Q: The target is a DUF5615 domain-containing protein from Actinomycetes: MTGTRRARLLLDEMLSGTIAARLRDHNLDVTAVVEEPALLSTPDEDLLAFATDQRRVLVTINIADFAPIANDWRRVGRTHHGLVYVANRTFPQDRSFVGAITNALVSLCASGAAPRPGTEVFLARLDGRTGRGAVKD

The starting binder is an antibody Fv: VH: QVQLVQSGAEVKKPGASVKVSCKAFGYTFTTYVMHWVRQAPGQGLEWVGWINPKYDATNYAQKFQGRVTMTRDTSISTAYMELSRLRSDDTAVYYCARTIDKGAGLAIWGQGTMVTVSS VL: DIQMTQSPSSVSASVGDRVTIACRASESVFDNLNWYQQRPGKAPQLLIYAASSLASGVPSRFSGSGSGTDFTLTINSLQPEDFATYYCQQYINKRATFGGGTKLEIK

Here is the predicted structure of the unmutated complex.
């Protein structure tokens, strides 16, 4: 791991603190909005700015709100620290949701596939359902 | 001791406005979102909206858009909810409530303010 | 706004019984679901947050489960102080909605 920095994450408020706790059990540096009273109900652009100032990749289900902001920043030459989009059709809200998100984020960070500054990625599922696993199928 | 203390009961006529206050004690006012929730007599809880005191940002339930305004004065740790163009079905107890330390649950509630709208 | 449907609207039960209360969301709220207890004439009290986490000071006979659209509050071994009205509440995309409530009455 020498010379490679692991991505540090900020979980948007729709993602539970249980996910954050499990990610920390895998030695990931994670902040969850739902665990931080000062970040709850923060306007989306201010939350992206906070994530950027903290050098954290922002993980969100709310693609519709954040994608336009990211595009606007790109247009004016502002660089965020990375966005991970969680699509509902990839991660349905079933009993496995917390586990599936946790495993996918662990794999994303461990493989070095976390987005670089100014870029966005869609989180891929690891359960083999789509054949798109972060490591292999 | 963390608590929320609300202004006293109000009696209003239809068409008037009411402004309810909620003073926070025992915590840093700007750190937590403040919600407003109402309850008509014998009825369930109804979310009105929230204010984030740090950003002076608000979000209102669709039903109240255009009639409710939430403000705050951070110098006295006080949130306000103003409801205009009152109708008889606005008669309710109005609560302010603060979020829990971790999560979005509403852990700290004011005592409630009865607002009665009658001709 | 997301609709929250509670069932049943009322339940009659005895001290010592086990009671379950259901809450269904019109669209997924993931685990962003809270439960409250309200005794007559009192402000609500938070019981459960994040679908299954017990709020501070809440007895362990209360438990929450579910995710997505379907949620359950369970009260094991009812006590006299548990006879109250229970509300679920979602909070997603910075907006909240309460369920209609379930009144738990002594049989």
């Amino acid at each position: 791991m020498t010379g490679t920095r692991r991505a540090r994450l900020l979980l948007d408020e729709m993602l539970s603190g249980t996910i954050a706790a499990r990610l920390r059990d895998h030695n990931l540096d994670v902040t969850a909005v739902v665990e931080e009273p000062a970040l709850l109900s923060t306007p989306d652009e201010d939350l992206l700015a906070f994530a950027t100032d903290q050098r954290r990749v922002l993980v969100t289900i709310n693609i519709a709100d954040f994608a336009p902001i990211a595009n606007d920043w790109r247009r004016v030459g502002r660089t965020h620290h990375g966005l991970v989009y969680v699509a509902n059709r990839t991660f349905p809200q079933d009993r496995s949701f917390v586990g599936a998100i946790t495993n996918a984020l662990v794999s994303l960070c461990a493989s070095g596939a976390a987005p670089r500054p100014g870029t966005e990625v869609f989180l891929a599922r690891l359960d083999g359902r789509t054949g798109r696993g972060a490591v292999k199928d | 001791q963390v608590q929320l203390v609300q202004s006293g009961a109000e009696v209003k006529k239809p068409g008037a406005s009411v402004k309810v206050s909620c003073k926070a004690f025992g915590y840093t006012f700007t750190t937590y979102v403040m919600h407003w929730v109402r309850q008509a007599p014998g009825q369930g809880l109804e979310w009105v909206g929230w204010i984030n005191p740090k950003y002076d940002a608000t979000n209102y339930a669709q039903k109240f858009q255009g009639r409710v305004t939430m403000t705050r004065d951070t110098s006295i740790s006080t949130a306000y909810m103003e409801l205009s163009r009152l109708r008889s079905d606005d008669t309710a107890v109005y609560y302010c409530a603060r979020t829990i330390d971790k999560g979005a649950g509403l852990a700290i509630w004011g005592q409630g303010t009865m607002v009665t709208v009658s001709s | 706004d997301i609709q929250m449907t509670q069932s049943p609207s009322s339940v009659s039960a005895s001290v010592g019984d086990r009671v379950t209360i259901a809450c269904r969301a019109s669209e997924s709220v993931f685990d962003n679901l809270n439960w409250y207890q309200q005794r007559p004439g009192k402000a609500p009290q938070l019981l459960i947050y994040a679908a299954s986490s017990l709020a501070s000071g809440v007895p362990s006979r209360f438990s929450g489960s579910g995710s997505g659209t379907d949620f359950t509050l369970t009260i094991n071994s009812l006590q006299p102080e548990d006879f109250a009205t229970y509300y679920c509440q979602q909070y997603i995309n910075k907006r909240a909605t309460f369920g209609g409530g379930t009144k738990l009455e002594i049989k």

Where do they meet?

A: The heavy chain (HC) lies along the target from V34 to D46. The light chain (LC) shares that stretch and also reaches E13, M14, S16, I61, Q93 and F97. Numbering is sequential along each chain, and residues without an HC or LC label are the target's. Every structure and change in binding here is computed, not measured.

Q: Is complex formation favoured or disfavoured by HC T31Y + HC Y55V + HC G103L?

A: Strongly disfavoured, by prediction. Originally, HC T31 rests against P37 and A38, HC Y55 covers T42, P43 and D46, and HC G103 forms a backbone-to-backbone hydrogen bond with V34. Leucine might crowd that close approach, but the mutant cannot be placed reliably, and no single substitution can be blamed. The starting design remains the running best.

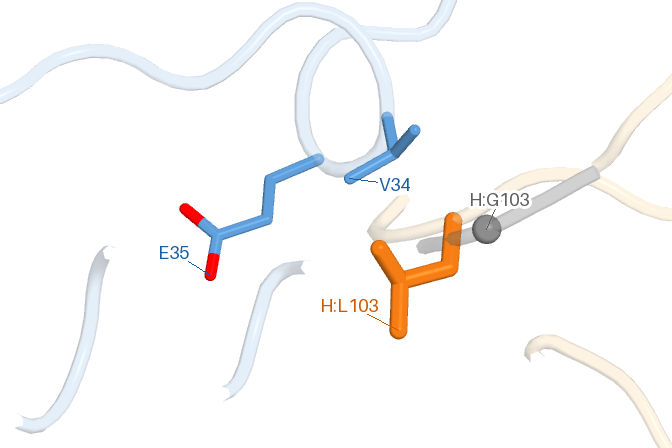
HC G103L near target V34 and E35, with the old side chain gray, the new one orange and target residues blue. Dashes in these pictures mark polar contacts in a single prediction; the text follows the consensus of the predictions, so the two can differ.

Q: How would you characterise the binding outcome of LC K94V?

A: Predicted binding is greatly impaired, so lysine stays. In CDR-L3 it touches E13, hydrogen-bonds to the T42 backbone and forms a salt bridge with D44. The mutant has no dependable pose, but a short, uncharged valine plausibly suits this acidic patch poorly.

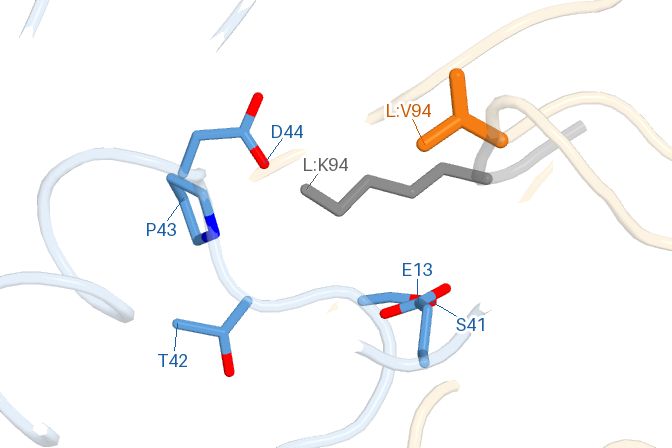
LC K94V laid onto the earlier design's pose, with target E13, S41, T42, P43 and D44.

Q: Would you expect HC D101M to help the binder engage the target?

A: No, it is expected to hinder engagement and is dropped. This CDR-H3 aspartate only grazes E35 and P37, and the mutant's placement is uncertain, so the contacts don't explain the loss.

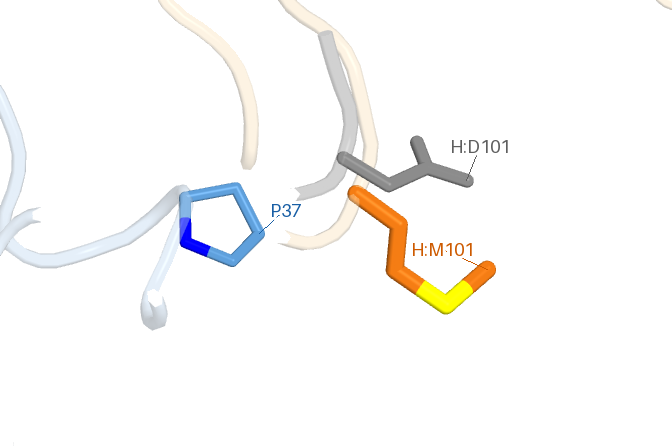
HC D101M beside target P37.

Q: Is LC F30I expected to be affinity-enhancing or affinity-reducing?

A: It is expected to be strongly enhancing, and this mutant becomes the running best. The CDR-L1 phenylalanine lies against I61, Q93 and F97, while isoleucine keeps Q93 and F97 and lets go of I61. A smaller, branched hydrophobic side chain may fit here more comfortably than a rigid ring.

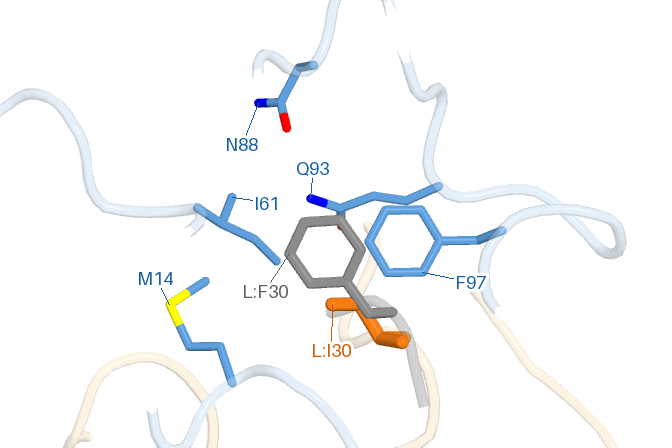
LC F30I among target M14, I61, N88, Q93 and F97.

Q: Hypothetically, would HC Y55F + HC A104K + LC A55Q make binding worse or better?

A: Better, as modelled, and all three carry forward. HC F55 covers T42, P43 and D46 without needing tyrosine's hydroxyl. Where HC A104 merely brushes L40, lysine stretches along V34 and L40 and hydrogen-bonds to the E13 backbone. LC position 55, in CDR-L2, has no lasting target contact either way. Meanwhile, LC N93 loses a hydrogen bond to N62, and LC K94 its packing against E13 and S41. The new lysine is a tempting explanation, but its contribution isn't isolated.

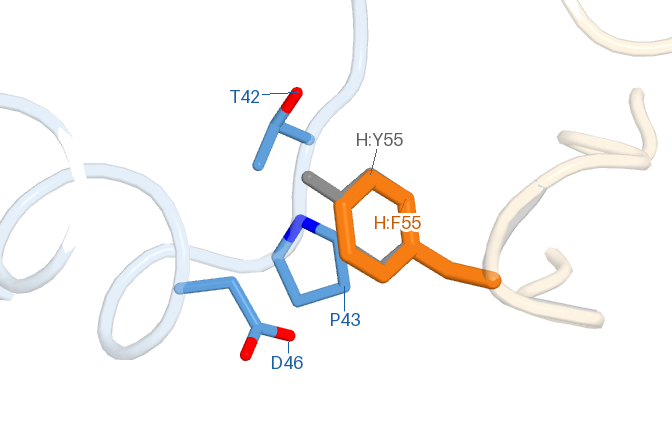
HC Y55F beside target T42, P43 and D46.

Q: Does HC T99R + LC S28T + LC D31F favour or disfavour the complex?

A: It heavily disfavours the predicted complex, and none of it is kept. In the running best, HC T99 sits against L40, LC S28 hydrogen-bonds to Q93, and LC D31 lightly touches S16. Arginine and phenylalanine add bulk that may not fit, though without a trustworthy pose the cause stays open.

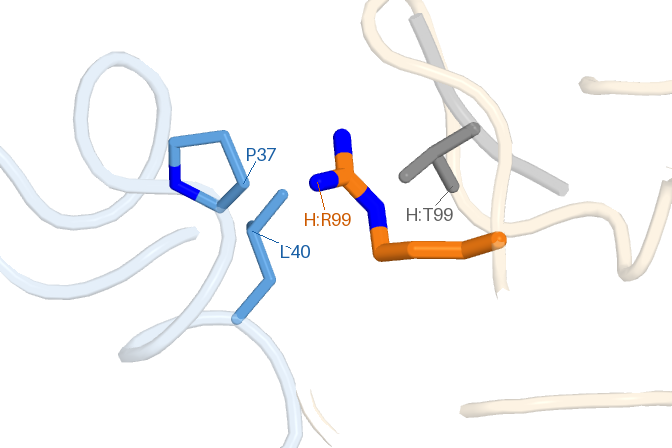
HC T99R near target P37 and L40.

Q: What is the binding outcome of HC T31E?

A: Computed binding is sharply impaired, so threonine remains in CDR-H1. Glutamate preserves the backbone hydrogen bond with A38 but loses the packing against P37 and A38, although LC K94 regains contact with E13. This small nonpolar patch seems to prefer a compact, uncharged neighbour.

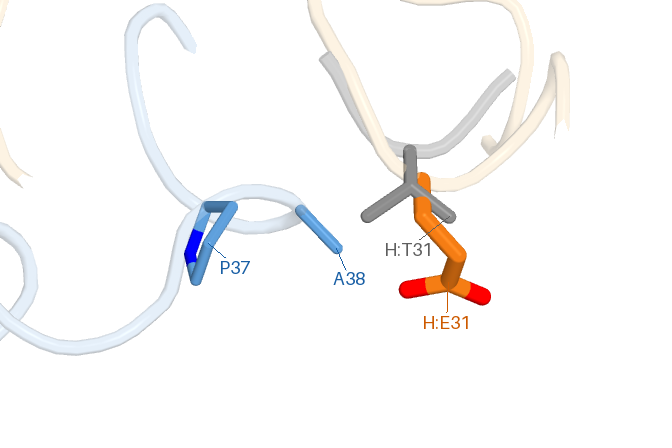
HC T31E beside target P37 and A38.

Q: Should LC Y91H help engagement?

A: No, it is predicted to hinder it severely and is set aside. The CDR-L3 tyrosine hydrogen-bonds to S41. Histidine is shorter and may not span the gap, though the mutant yields no convincing structure to check this against.

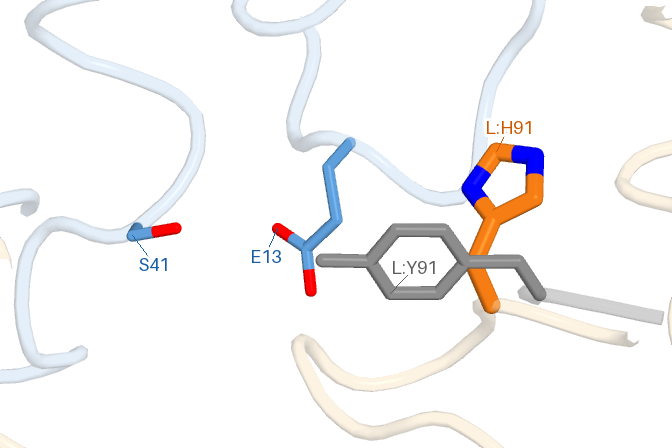
LC Y91H with target E13 and S41.

Q: Would HC G103S enhance or reduce affinity?

A: A large reduction is expected, so glycine is retained. Its backbone hydrogen bond with V34 gives way to a glancing touch, and HC K102 comes off E35 while HC D101 settles against P37. Glycine's tiny size or backbone freedom probably lets CDR-H3 approach this closely.

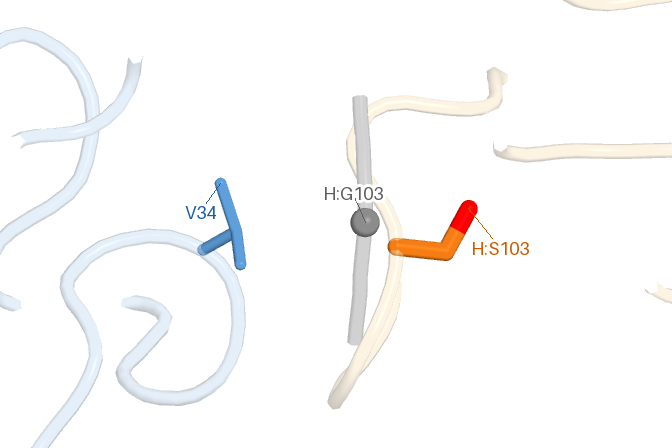
HC G103S next to target V34.

Q: Would LC S28N make the binder worse or better at binding?

A: Neither, by prediction, and the running best stands. Asparagine still leans on Q93 but lacks serine's hydrogen bond to it. Elsewhere, HC K104 gains a salt bridge with E13 and LC N32 packs against M14, while HC A57 leaves P43 and LC I30 leaves Q93. These changes may roughly cancel.

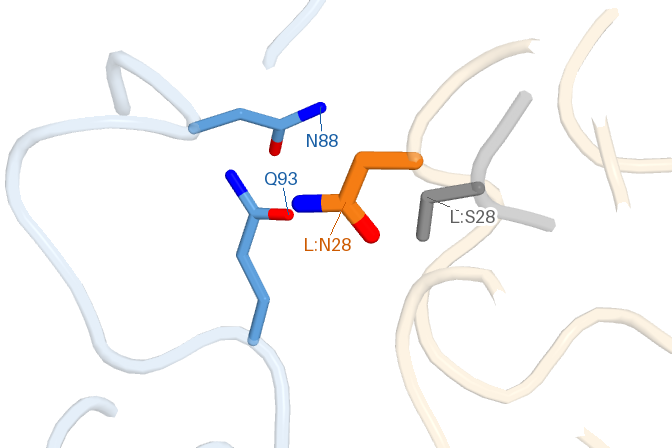
LC S28N near target N88 and Q93.

Q: Is complex formation favoured or disfavoured by HC K104W?

A: Markedly disfavoured in the prediction, so lysine stays. Tryptophan presses against E13, L40 and S41, and LC K94 again touches E13, but the V34 contact and the hydrogen bond to the E13 backbone disappear. Aromatic bulk apparently cannot replace a flexible chain with a positive, hydrogen-bonding tip.

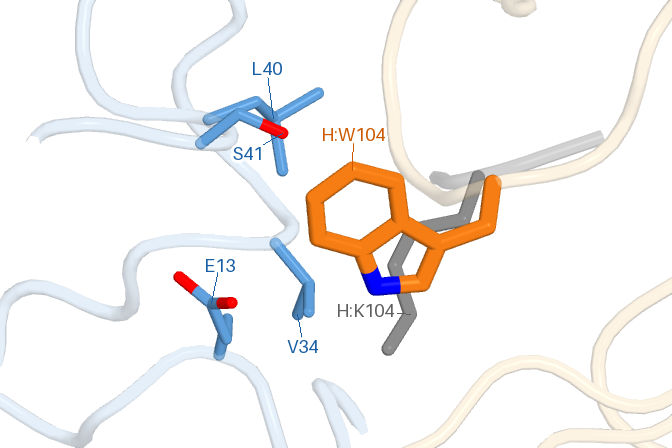
HC K104W among target E13, V34, L40 and S41.

Q: How would you characterise binding with LC I30Y?

A: Greatly impaired, as modelled, and isoleucine is kept. Tyrosine retains Q93 and F97, reaches I61 and adds a hydrogen bond to Q93, yet the binder shifts and HC A57 loses P43. Phenylalanine also fares worse than isoleucine, suggesting that a ring here gains local contacts at the expense of overall fit.

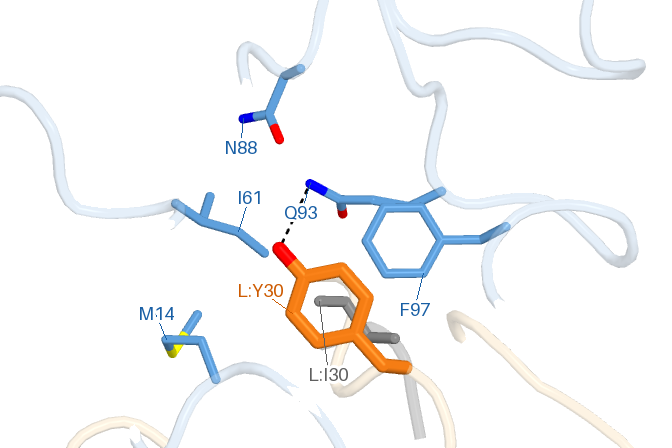
LC I30Y among target M14, I61, N88, Q93 and F97.

Q: Would you expect HC I100A to help engagement?

A: Yes, it is expected to help, and this mutant becomes the running best. Isoleucine has no consistent target contact, and alanine only skims P37. However, HC K104 gains packing and a salt bridge with E13, while HC K102 loses E35. The benefit looks indirect, perhaps because a trimmed side chain lets CDR-H3 settle differently.

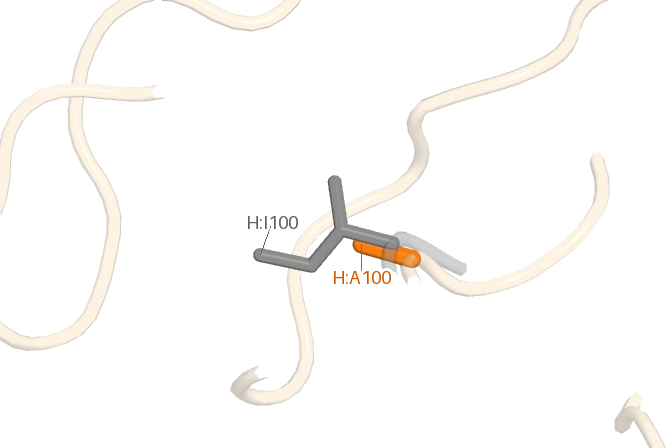
HC I100A, with no target residue close enough to be drawn.

Q: Is HC D101E likely to enhance or reduce affinity?

A: It is expected to do neither, so aspartate stays. Both acids make only fleeting contact with E35 and P37. Since methionine does worse here, charge or polarity may matter more than exact length.

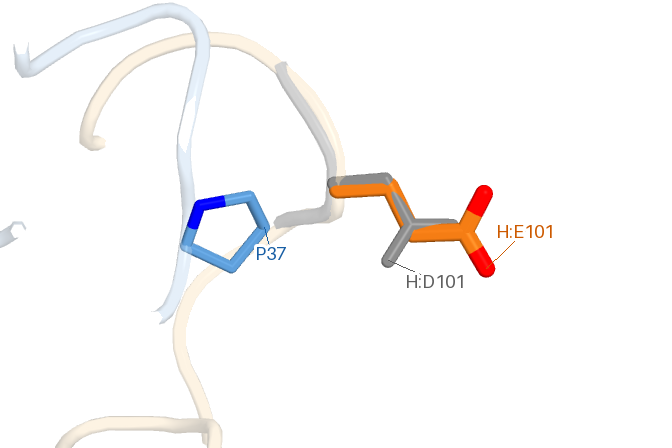
HC D101E beside target P37.

Q: Hypothetically, would HC N52D + LC I30V + LC D31G make binding worse or better?

A: Far worse, by prediction, leaving the running best unchanged. HC N52 in CDR-H2 hydrogen-bonds to the backbone of L40 and S41, LC I30 rests on Q93 and F97, and LC D31 hydrogen-bonds to S16. Aspartate lacks asparagine's donor group, valine has less reach, and glycine has no side chain. Any of these could matter, and the mutant's binding geometry is unresolved.

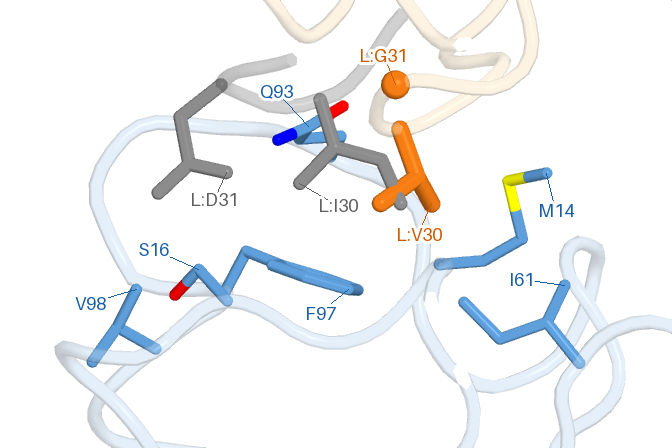
LC I30V + LC D31G with target M14, S16, I61, Q93, F97 and V98.

Q: Which design is best overall?

A: The one carrying HC Y55F + HC I100A + HC A104K + LC F30I + LC A55Q. It is predicted to bind far better than the start, with a confidently modelled interface.

Its sequence is: VH: QVQLVQSGAEVKKPGASVKVSCKAFGYTFTTYVMHWVRQAPGQGLEWVGWINPKFDATNYAQKFQGRVTMTRDTSISTAYMELSRLRSDDTAVYYCARTADKGKGLAIWGQGTMVTVSS VL: DIQMTQSPSSVSASVGDRVTIACRASESVIDNLNWYQQRPGKAPQLLIYAASSLQSGVPSRFSGSGSGTDFTLTINSLQPEDFATYYCQQYINKRATFGGGTKLEIK

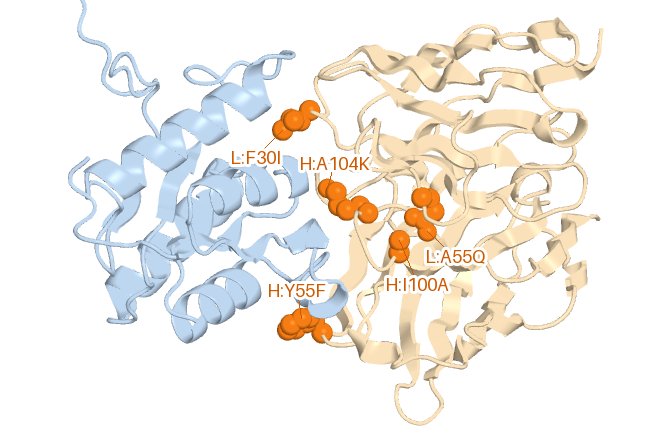
The whole final complex, with the target pale blue, the binder pale orange and side chains that differ from the start as orange spheres.

Q: What does this target want from a binder?

A: The predictions favour lysines facing its acidic residues, with HC K104 at E13 and LC K94 at D44 and D65. They also favour compact residues where the fit appears close: threonine at HC 31 against A38, glycine at HC 103 against V34, isoleucine at LC 30 against Q93 and F97, and alanine at HC 100 within the loop. Tyrosine suits LC 91, where it hydrogen-bonds to S41. The best design also keeps a ring at HC 55 over P43 and the backbone-binding HC N52, though neither position is varied alone.

There is some latitude for serine or asparagine at LC 28, and for either acid at HC 101. The predictions argue against rings at LC 30 or HC 104, a side chain at HC 103, glutamate at HC 31, histidine at LC 91, and hydrophobic replacements for LC K94 or HC D101.